# A minibinder on the strands of a TauD/TfdA-like protein

The starting design is an 89-residue minibinder that lays its first strand alongside a strand of its target, a TauD/TfdA-like domain-containing protein from Eurotiales.

Target sequence: MSIGEYSVDHFQTLPSLEVARTNFVNLNGDDLVKDVFRKFFVEQGMDRTFGLAMLHRHFDLKPGEMLVDYQGTSVPWDAGHVSGMKPPQPAIWAVSSDGEFKPTEFYFSEEKGLTIGEEELRFMKRFQELLREHKVTQSFGLCRYPGDDFNGLCEITHGRANINLKPNDWPKNLSAVDTAWFFWEPIWTRGCRCTCNARSPDHPHGVHIYTVSGYRRQ

Starting binder sequence: MPERDLLLIIIVEPRPDGLKIETLLIDDDGRGIGAKEAFVKTERELRRLEREVLEIARDWYRAVGEREAFRVFRENLRRAFDDIARRLR

The two are predicted to dock like this:
């Protein structure tokens, strides 16, 4: 088994958050996460290597674009114009229509990312078989493990920017859905969530968001 | 010809001894064109970050031929950074 190459067309097969959430509920996704996936990641010894992602997208990408996270904020980048940055590394993988795992999202980091060797590839193969067995190949994928000190993230979307906030900065009265799970026991109750709607750019907990433009009319 | 513009997103997180600041420049197709993170303790460090962002924006606005939009962007950037500077005190 090998990892396929990124394509924007593969990203475009991902459902909207609303559709992904509806499918998740209809599949009894909470039970699958708790009773099937948690056990699988732990038994395979990959609970500190990968997490589980609910596959979705918040917006479309155009040809030549990749969705890349920089320090908690993801936006589309033109792959040919990423000057001054180290090449982005895969962060999320999904099974494509041709049966290969392919990356769908990336991140920038100065640190060395996950190296996918034989053990990781065997896990990914077994994970794909598990997805097929439960008929959920289009609903779940893999994400990178966020580190042992992870405390959770909540994502807000503003235009074509996904901004991830730490727990102390979450908007009050949050309407959000779970979108990623991590199964290493000390952090298992901490995950990633996405808000259902955009929120104010400024939050009461001390993180401040500014937007600056010339005269935007597009 | 359609008007061309940039969007800058600035995320400021107060820390015990300064500010963690993330800047992300996005073109009018919604694509990232520049990103920086800095931890600033002084106004001098903050203004250095402001100038670095302005240089990227200047080059972009020059390339697309939008001088007036750049002037407005510069004024708005200064205003935002003046407000951020107050948080250092």
């Amino acid at each position: 088994m090998s990892i396929g190459e990124y394509s924007v067309d593969h990203f475009q097969t991902l459902p909207s958050l609303e559709v992904a959430r509806t499918n998740f509920v209809n599949l009894n996704g909470d039970d699958l996460v708790k009773d099937v996936f948690r056990k699988f990641f732990v038994e395979q010894g990959m609970d500190r290597t990968f997490g589980l992602a609910m596959l979705h997208r918040h917006f479309d990408l155009k040809p030549g674009e990749m969705l890349v996270d920089y320090q908690g904020t993801s936006v589309p980048w033109d792959a040919g114009h990423v000057s001054g940055m180290k090449p982005p590394q895969p962060a999320i993988w999904a099974v494509s229509s041709d049966g290969e795992f392919k990356p769908t999202e990336f991140y920038f980091s100065e640190e060395k990312g996950l190296t996918i060797g034989e053990e990781e590839l065997r896990f990914m193969k077994r994970f794909q078989e598990l997805l097929r067995e439960h008929k959920v190949t289009q609903s779940f994928g893999l994400c990178r493990y966020p580190g042992d000190d992870f405390n959770g993230l909540c994502e807000i979307t503003h235009g074509r920017a996904n901004i991830n906030l730490k727990p102390n900065d979450w908007p009050k009265n949050l309407s959000a859905v779970d979108t990623a799970w991590f199964f290493w026991e000390p952090i298992w109750t901490r995950g990633c969530r996405c808000t259902c709607n955009a929120r104010s750019p400024d939050h009461p907990h001390g993180v401040h968001i500014y937007t600056v433009s010339g005269y935007r009319r597009q | 010809m359609p008007e061309r513009d940039l969007l800058l997103i600035i995320i400021v997180e107060p820390r015990p001894d300064g500010l963690k600041i993330e800047t992300l420049l996005i073109d009018d197709d919604g694509r990232g064109i520049g990103a920086k993170e800095a931890f600033v303790k002084t106004e001098r460090e903050l203004r250095r970050l402001e100038r670095e962002v302005l240089e990227i924006a200047r080059d972009w606005y020059r390339a697309v031929g939008e001088r007036e939009a750049f002037r407005v962007f510069r004024e708005n950037l200064r205003r935002a950074f003046d407000d951020i500077a107050r948080r250092l005190r």

Binder Leu8, Ile10 and Val12 form backbone hydrogen bonds with target Val212, Tyr210 and His208, and the binder's second helix covers the same stretch. Nearby, the binder's second and third strands lie against target Tyr70, Gln71, Thr73, Val75 and Trp77. The loop joining those strands reaches target Lys62, Glu65, Pro76 and Arg160.

All structures here are modelled, and every effect on binding is computed rather than measured. Each candidate is compared with the parent sequence, meaning the best design up to that point, and mutations always refer to the binder.

## The rim and the connecting loop

The first candidate combines D5A, P14L and K36E, and it ranks about level with the parent sequence. Binder Asp5 lay against target Ser213 and Gly214 and hydrogen bonded to the backbone of Gly214 and Tyr215, while binder Pro14 rested on target Gly206. Neither replacement keeps a consistent contact, and position 36 only grazes target Tyr70 with either charge. These rim contacts appear dispensable, although opposing effects could cancel. The mutations are not kept.

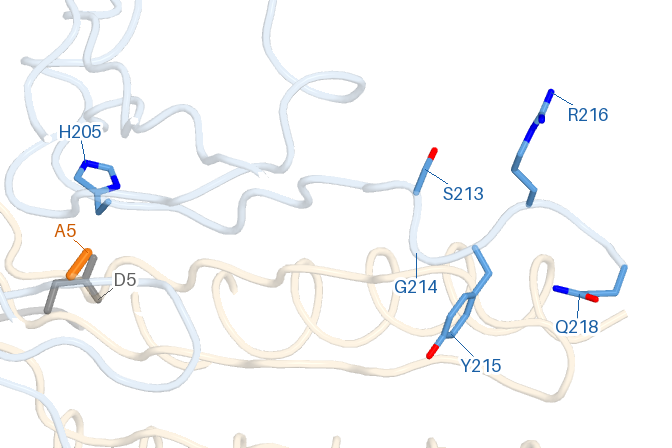
D5A near target Ser213, Gly214 and Tyr215, with the old side chain in gray, the new one in orange and target residues in blue. The close-ups each come from a single predicted structure, whose polar contacts are dashed; the text counts only contacts that most of the models share.

E22S, on the second strand, also leaves the ranking essentially unchanged. Glutamate lay against target Tyr70 and Gln71, whereas the short serine only brushes Gln71. Elsewhere, binder Ala80 meets target Tyr210 and binder Leu7 leaves target Thr211. The long acidic side chain seems unnecessary, but the parent sequence stays.

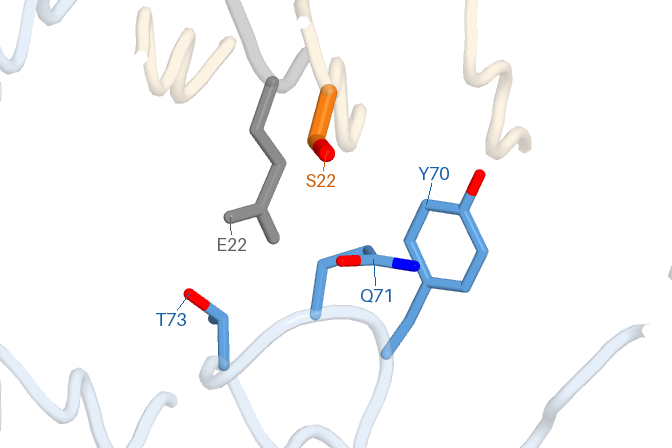
E22S beside target Tyr70, Gln71 and Thr73.

With G32I, the predicted effect is negative. Binder Gly32 makes a backbone hydrogen bond with target Pro76, and with isoleucine there the model cannot place the binder reliably. A plausible reading is that this close backbone approach leaves little room for a branched side chain, or needs a conformation that comes easily only to glycine.

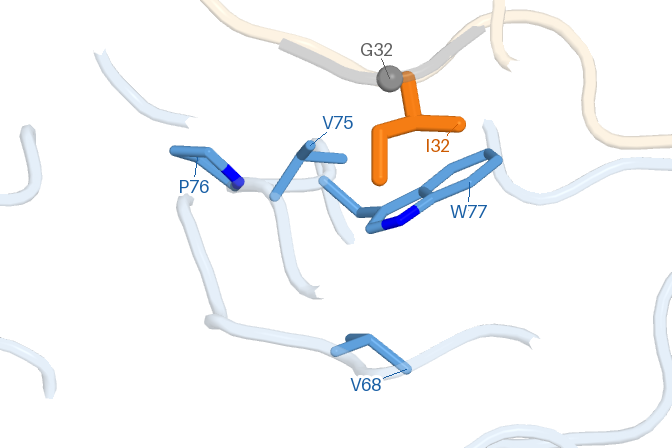
G32I laid onto the earlier design's pose, near target Val75, Pro76 and Trp77.

R87Q, in the second helix, makes no appreciable difference and is set aside. Arginine hydrogen bonded to target His208 and Tyr210 and also leaned against the histidine. Glutamine gives up that packing but keeps the hydrogen bonds, so a neutral polar group appears to serve as well as a charged one.

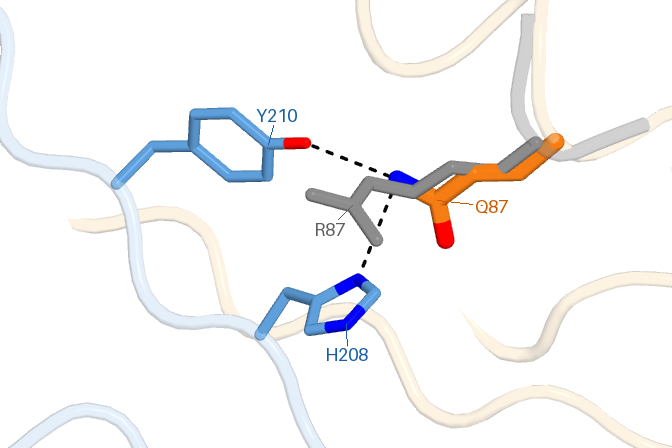
R87Q with target His208 and Tyr210.

Introducing E3P, L6I and R31S together gives a poorer predicted binder, with no dependable placement on the target. In the parent sequence, binder Glu3 has no lasting contact and Leu6 only skims target Val212 through Gly214. Binder Arg31 forms a salt bridge with target Glu65, though it also sits near the like-charged target Arg160. Losing that bridge is a natural suspect, but the other mutations could equally be responsible.

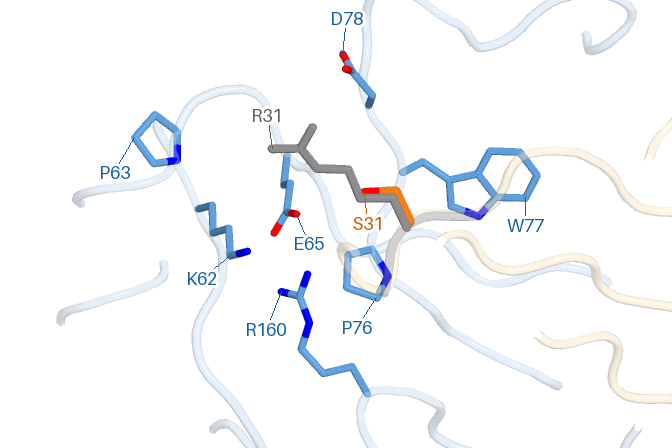
R31S laid onto the earlier design's pose, among target residues including Lys62, Glu65 and Arg160.

## The paired strand and its neighbors

P14H ranks much the same as the parent sequence. Unlike proline, histidine has a backbone NH, and the new residue adds a backbone hydrogen bond to target Gly206 while still resting against it. Binder Glu13 also gains a salt bridge with target Lys166. These extra contacts bring no clear predicted benefit, and the mutation is left behind.

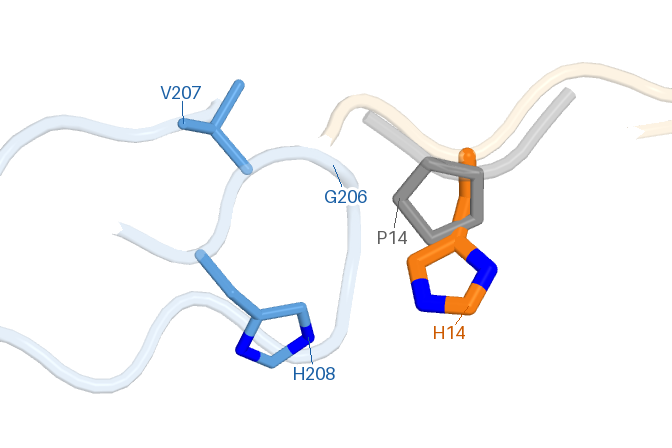
P14H beside target Gly206, Val207 and His208.

When L8A, G32A and N76G are combined, the modelled interface deteriorates. All three original residues made hydrogen bonds to the target's backbone: Leu8 to Val212, whose side chain it also touched, Gly32 to Pro76, and Asn76 to Ser213. The candidate has no trustworthy pose in which to follow them. Replacing Gly32 again is a possible cause, as is putting a flexible glycine into a helix, but the effects cannot be separated.

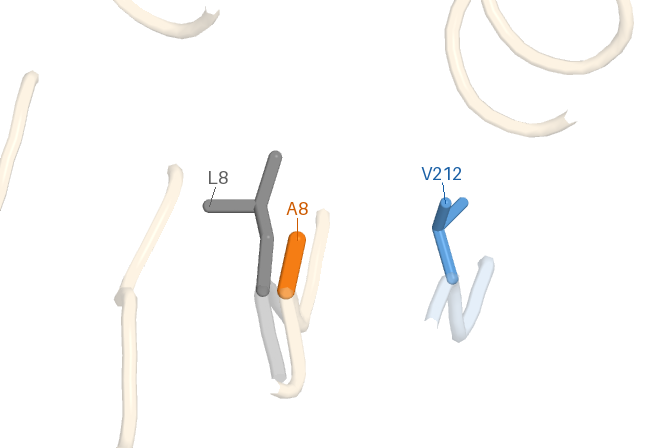
L8A next to target Val212.

The next candidate carries L8A, E22S and D29S, and it ranks far higher. Binder Ala8 keeps the backbone bond to target Val212 without leucine's side-chain packing, and Ser22 lies against target Gln71. Binder Ser29 gives up aspartate's salt bridge with target Lys62 but retains the backbone hydrogen bond to target Arg160. Elsewhere, binder Leu77 and Ala80 settle against target Val212 and Tyr210, binder Glu13 pairs with target Lys166, and binder Leu7 leaves target Thr211.

Perhaps the smaller residue at position 8 lets the helix approach more closely. However, E22S alone was neutral and neither of the others is tested singly, so the gain belongs to the set. All three are carried forward in the new parent sequence.

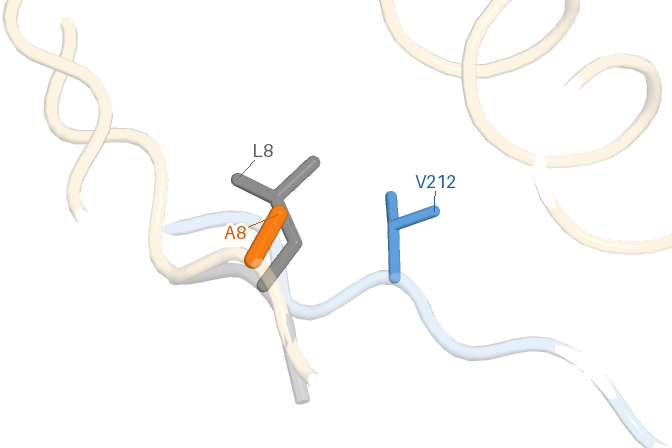
L8A and target Val212.

## The loop beside target Arg160

G30M makes the design a poorer predicted binder. Binder Gly30 was only in glancing contact with target Val75, Pro76 and Arg160, while methionine lies against target Gly159 and Arg160. Further away, binder Met1 reaches target Tyr215, binder Val72 meets target Arg216, and binder Glu75 forms a salt bridge with that arginine. The added contacts do not explain the decline.

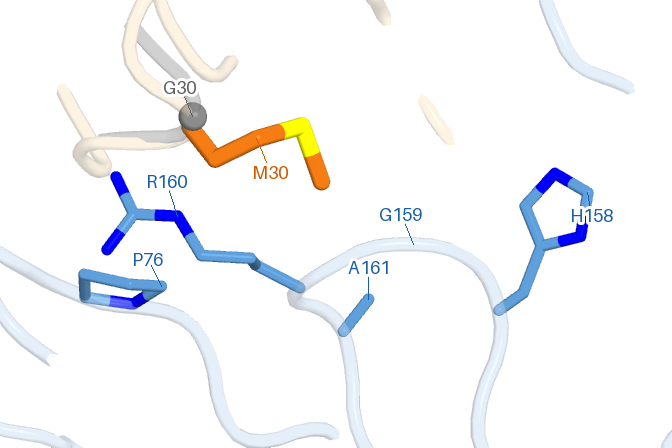
G30M near target Pro76, Gly159 and Arg160.

G30S, at the same position, ranks far lower than the parent sequence. Serine also rests on target Arg160, and the contacts with target Arg216 reappear, but binder Glu37 loses its backbone hydrogen bond and packing with target Tyr70. Since both a small polar residue and a large hydrophobic one do worse, bulk alone is an unlikely explanation. The loop probably depends on glycine's backbone freedom, and Gly30 stays.

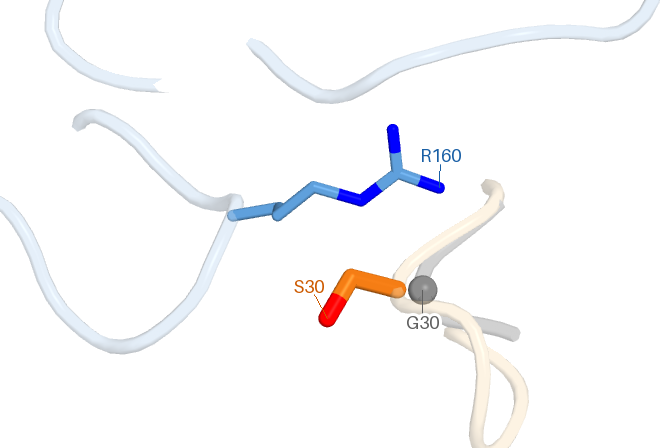
G30S beside target Arg160.

## Along target Val207 to Val212

For I10Q, the predicted effect is positive. Like isoleucine, glutamine pairs its backbone with target Tyr210 and lies against that residue. Binder Leu7 regains target Thr211, while binder Asp83 and Arg87 lose their hydrogen bonds to target Tyr210. A side chain with a polar tip may suit the partly polar tyrosine, but the contacts offer no clear explanation. Gln10 joins the parent sequence.

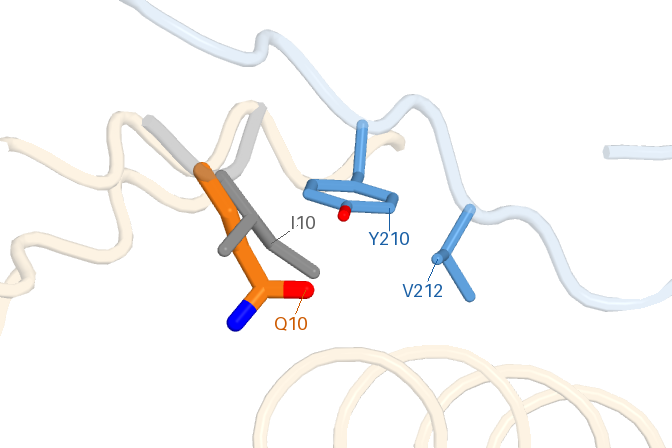
I10Q with target Tyr210 and Val212.

A candidate with L6V, G32D and L77Q ranks far lower, and the binder shifts on the target. Position 6 stays marginal, binder Asp32 trades the backbone bond with target Pro76 for a salt bridge with target Arg199, and binder Gln77 loses leucine's contact with target Val212. Binder Leu7, Ile9 and Ile11 find new packing, but Ala8 and Gln10 lose their backbone bonds to target Val212 and Tyr210. That disrupted strand pairing probably matters, though no single mutation can be blamed for it.

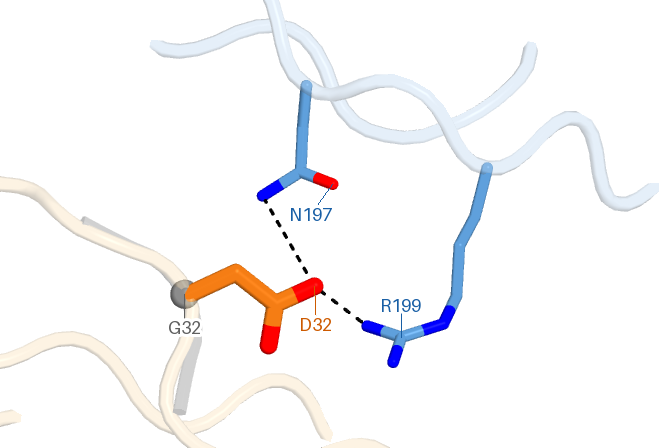
G32D with the old binder laid onto the new pose, near target Asn197 and Arg199.

I11V removes just a methyl group, and the modelled interface deteriorates. Binder Ile11 lightly touched target Thr73, Ile163, Val207, His208 and Ile209, and valine reaches only Thr73. Binder Pro2, Leu7 and Gln10 also lose their packing against target Tyr215, Thr211 and Tyr210, respectively. Isoleucine's extra reach into this largely hydrophobic patch may help seat the whole strand, so a set of faint contacts can still be worth keeping.

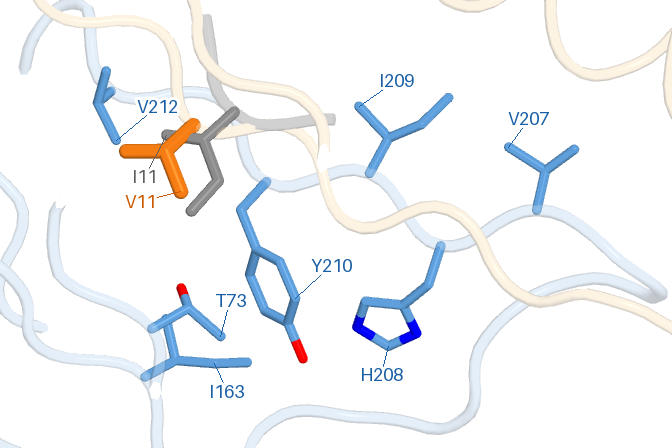
I11V among target residues including Thr73, Ile163, Val207 and Ile209.

## The Tyr70 to Trp77 face and the Thr211 edge of the target

With L24Q, the candidate is a much poorer predicted binder. Binder Leu24 nestles against target Thr73, Val75 and Trp77, and the glutamine version cannot be positioned with any certainty. Burying an amide against this mostly nonpolar surface would cost it its hydrogen bonds to water, which probably explains why the similar-sized leucine fits better.

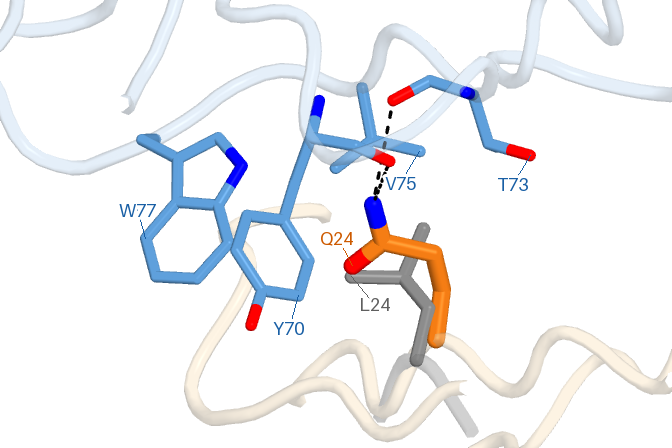
L24Q with target Tyr70, Thr73, Val75 and Trp77.

The predicted effect of L7K is roughly neutral. Lysine lies against target Thr211 as leucine did, presumably using the hydrocarbon part of its side chain. Binder Pro2 loses target Tyr215, and binder Arg31 comes close to the like-charged target Arg160. This position appears to tolerate a charge, but the parent sequence keeps leucine.

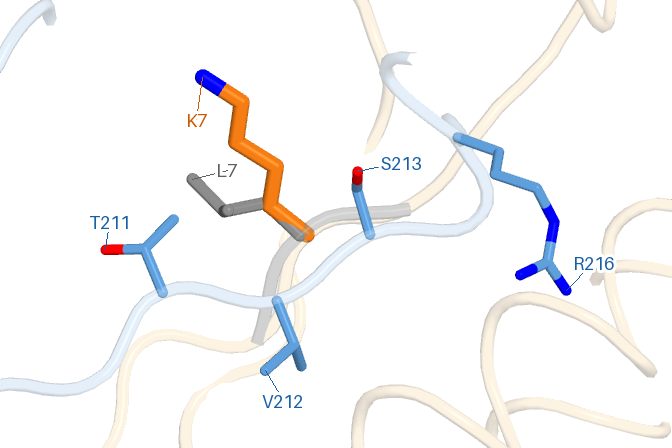
L7K near target Thr211, Val212, Ser213 and Arg216.

E37T, on the third strand, improves the modelled interface and is kept. Glutamate made a backbone hydrogen bond to target Tyr70, lay against Tyr70 and Gln71, and hydrogen bonded to Gln71. Threonine keeps the backbone bond and the Gln71 packing, and its other hydrogen bond now goes to Tyr70. Its short, strand-favoring side chain may hold this edge more neatly. The gain comes even though binder Val12 loses its backbone bond to target His208 and its contact with Tyr210, and binder Arg87 stops leaning on target His208.

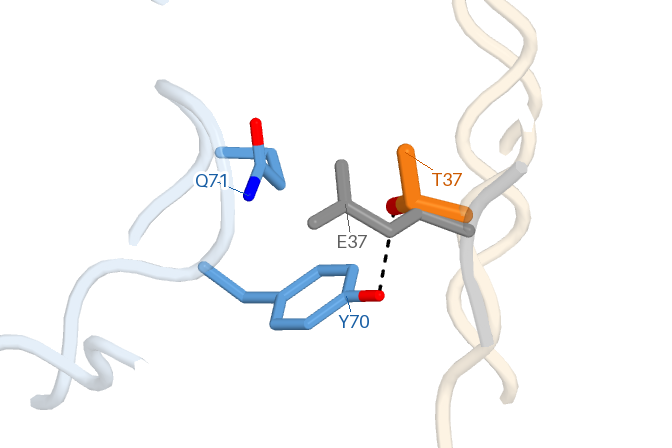
E37T beside target Tyr70 and Gln71.

## What this target wants from a binder

The best design overall carries L8A, I10Q, E22S, D29S and E37T. It ranks far higher than the starting design, and its interface is predicted with confidence.

Final binder sequence: MPERDLLAIQIVEPRPDGLKISTLLIDDSGRGIGAKTAFVKTERELRRLEREVLEIARDWYRAVGEREAFRVFRENLRRAFDDIARRLR

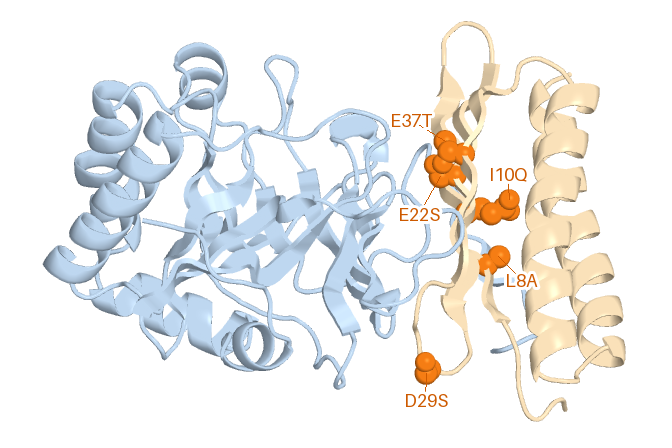
The whole final complex, with the target in pale blue, the binder in pale orange and side chains that differ from the start as orange spheres.

The predictions favor a binder strand paired with the target around Val212, with hydrophobic support on either side. Binder Ile11 reaches target Val207 and Ile209, while Phe73, Leu77 and Ala80 in the helix cover target Val212 and Tyr210. On the adjoining face, binder Leu24 fills the patch formed by target Thr73, Val75 and Trp77, and binder Arg31 pairs with target Glu65.

Polar side chains are favored at binder position 10, with glutamine against target Tyr210, and at position 37, with threonine against target Tyr70. Small residues at binder positions 8, 22 and 29 are favored as a group. Positions 7, 14 and 87 accept the alternatives tried with little predicted change.

The models argue against replacing binder Gly30 or Gly32, shortening Ile11 or making Leu24 polar. Extra contacts and salt bridges do not reliably raise the ranking, and keeping the loop's glycines and the hydrophobic anchors appears to matter more.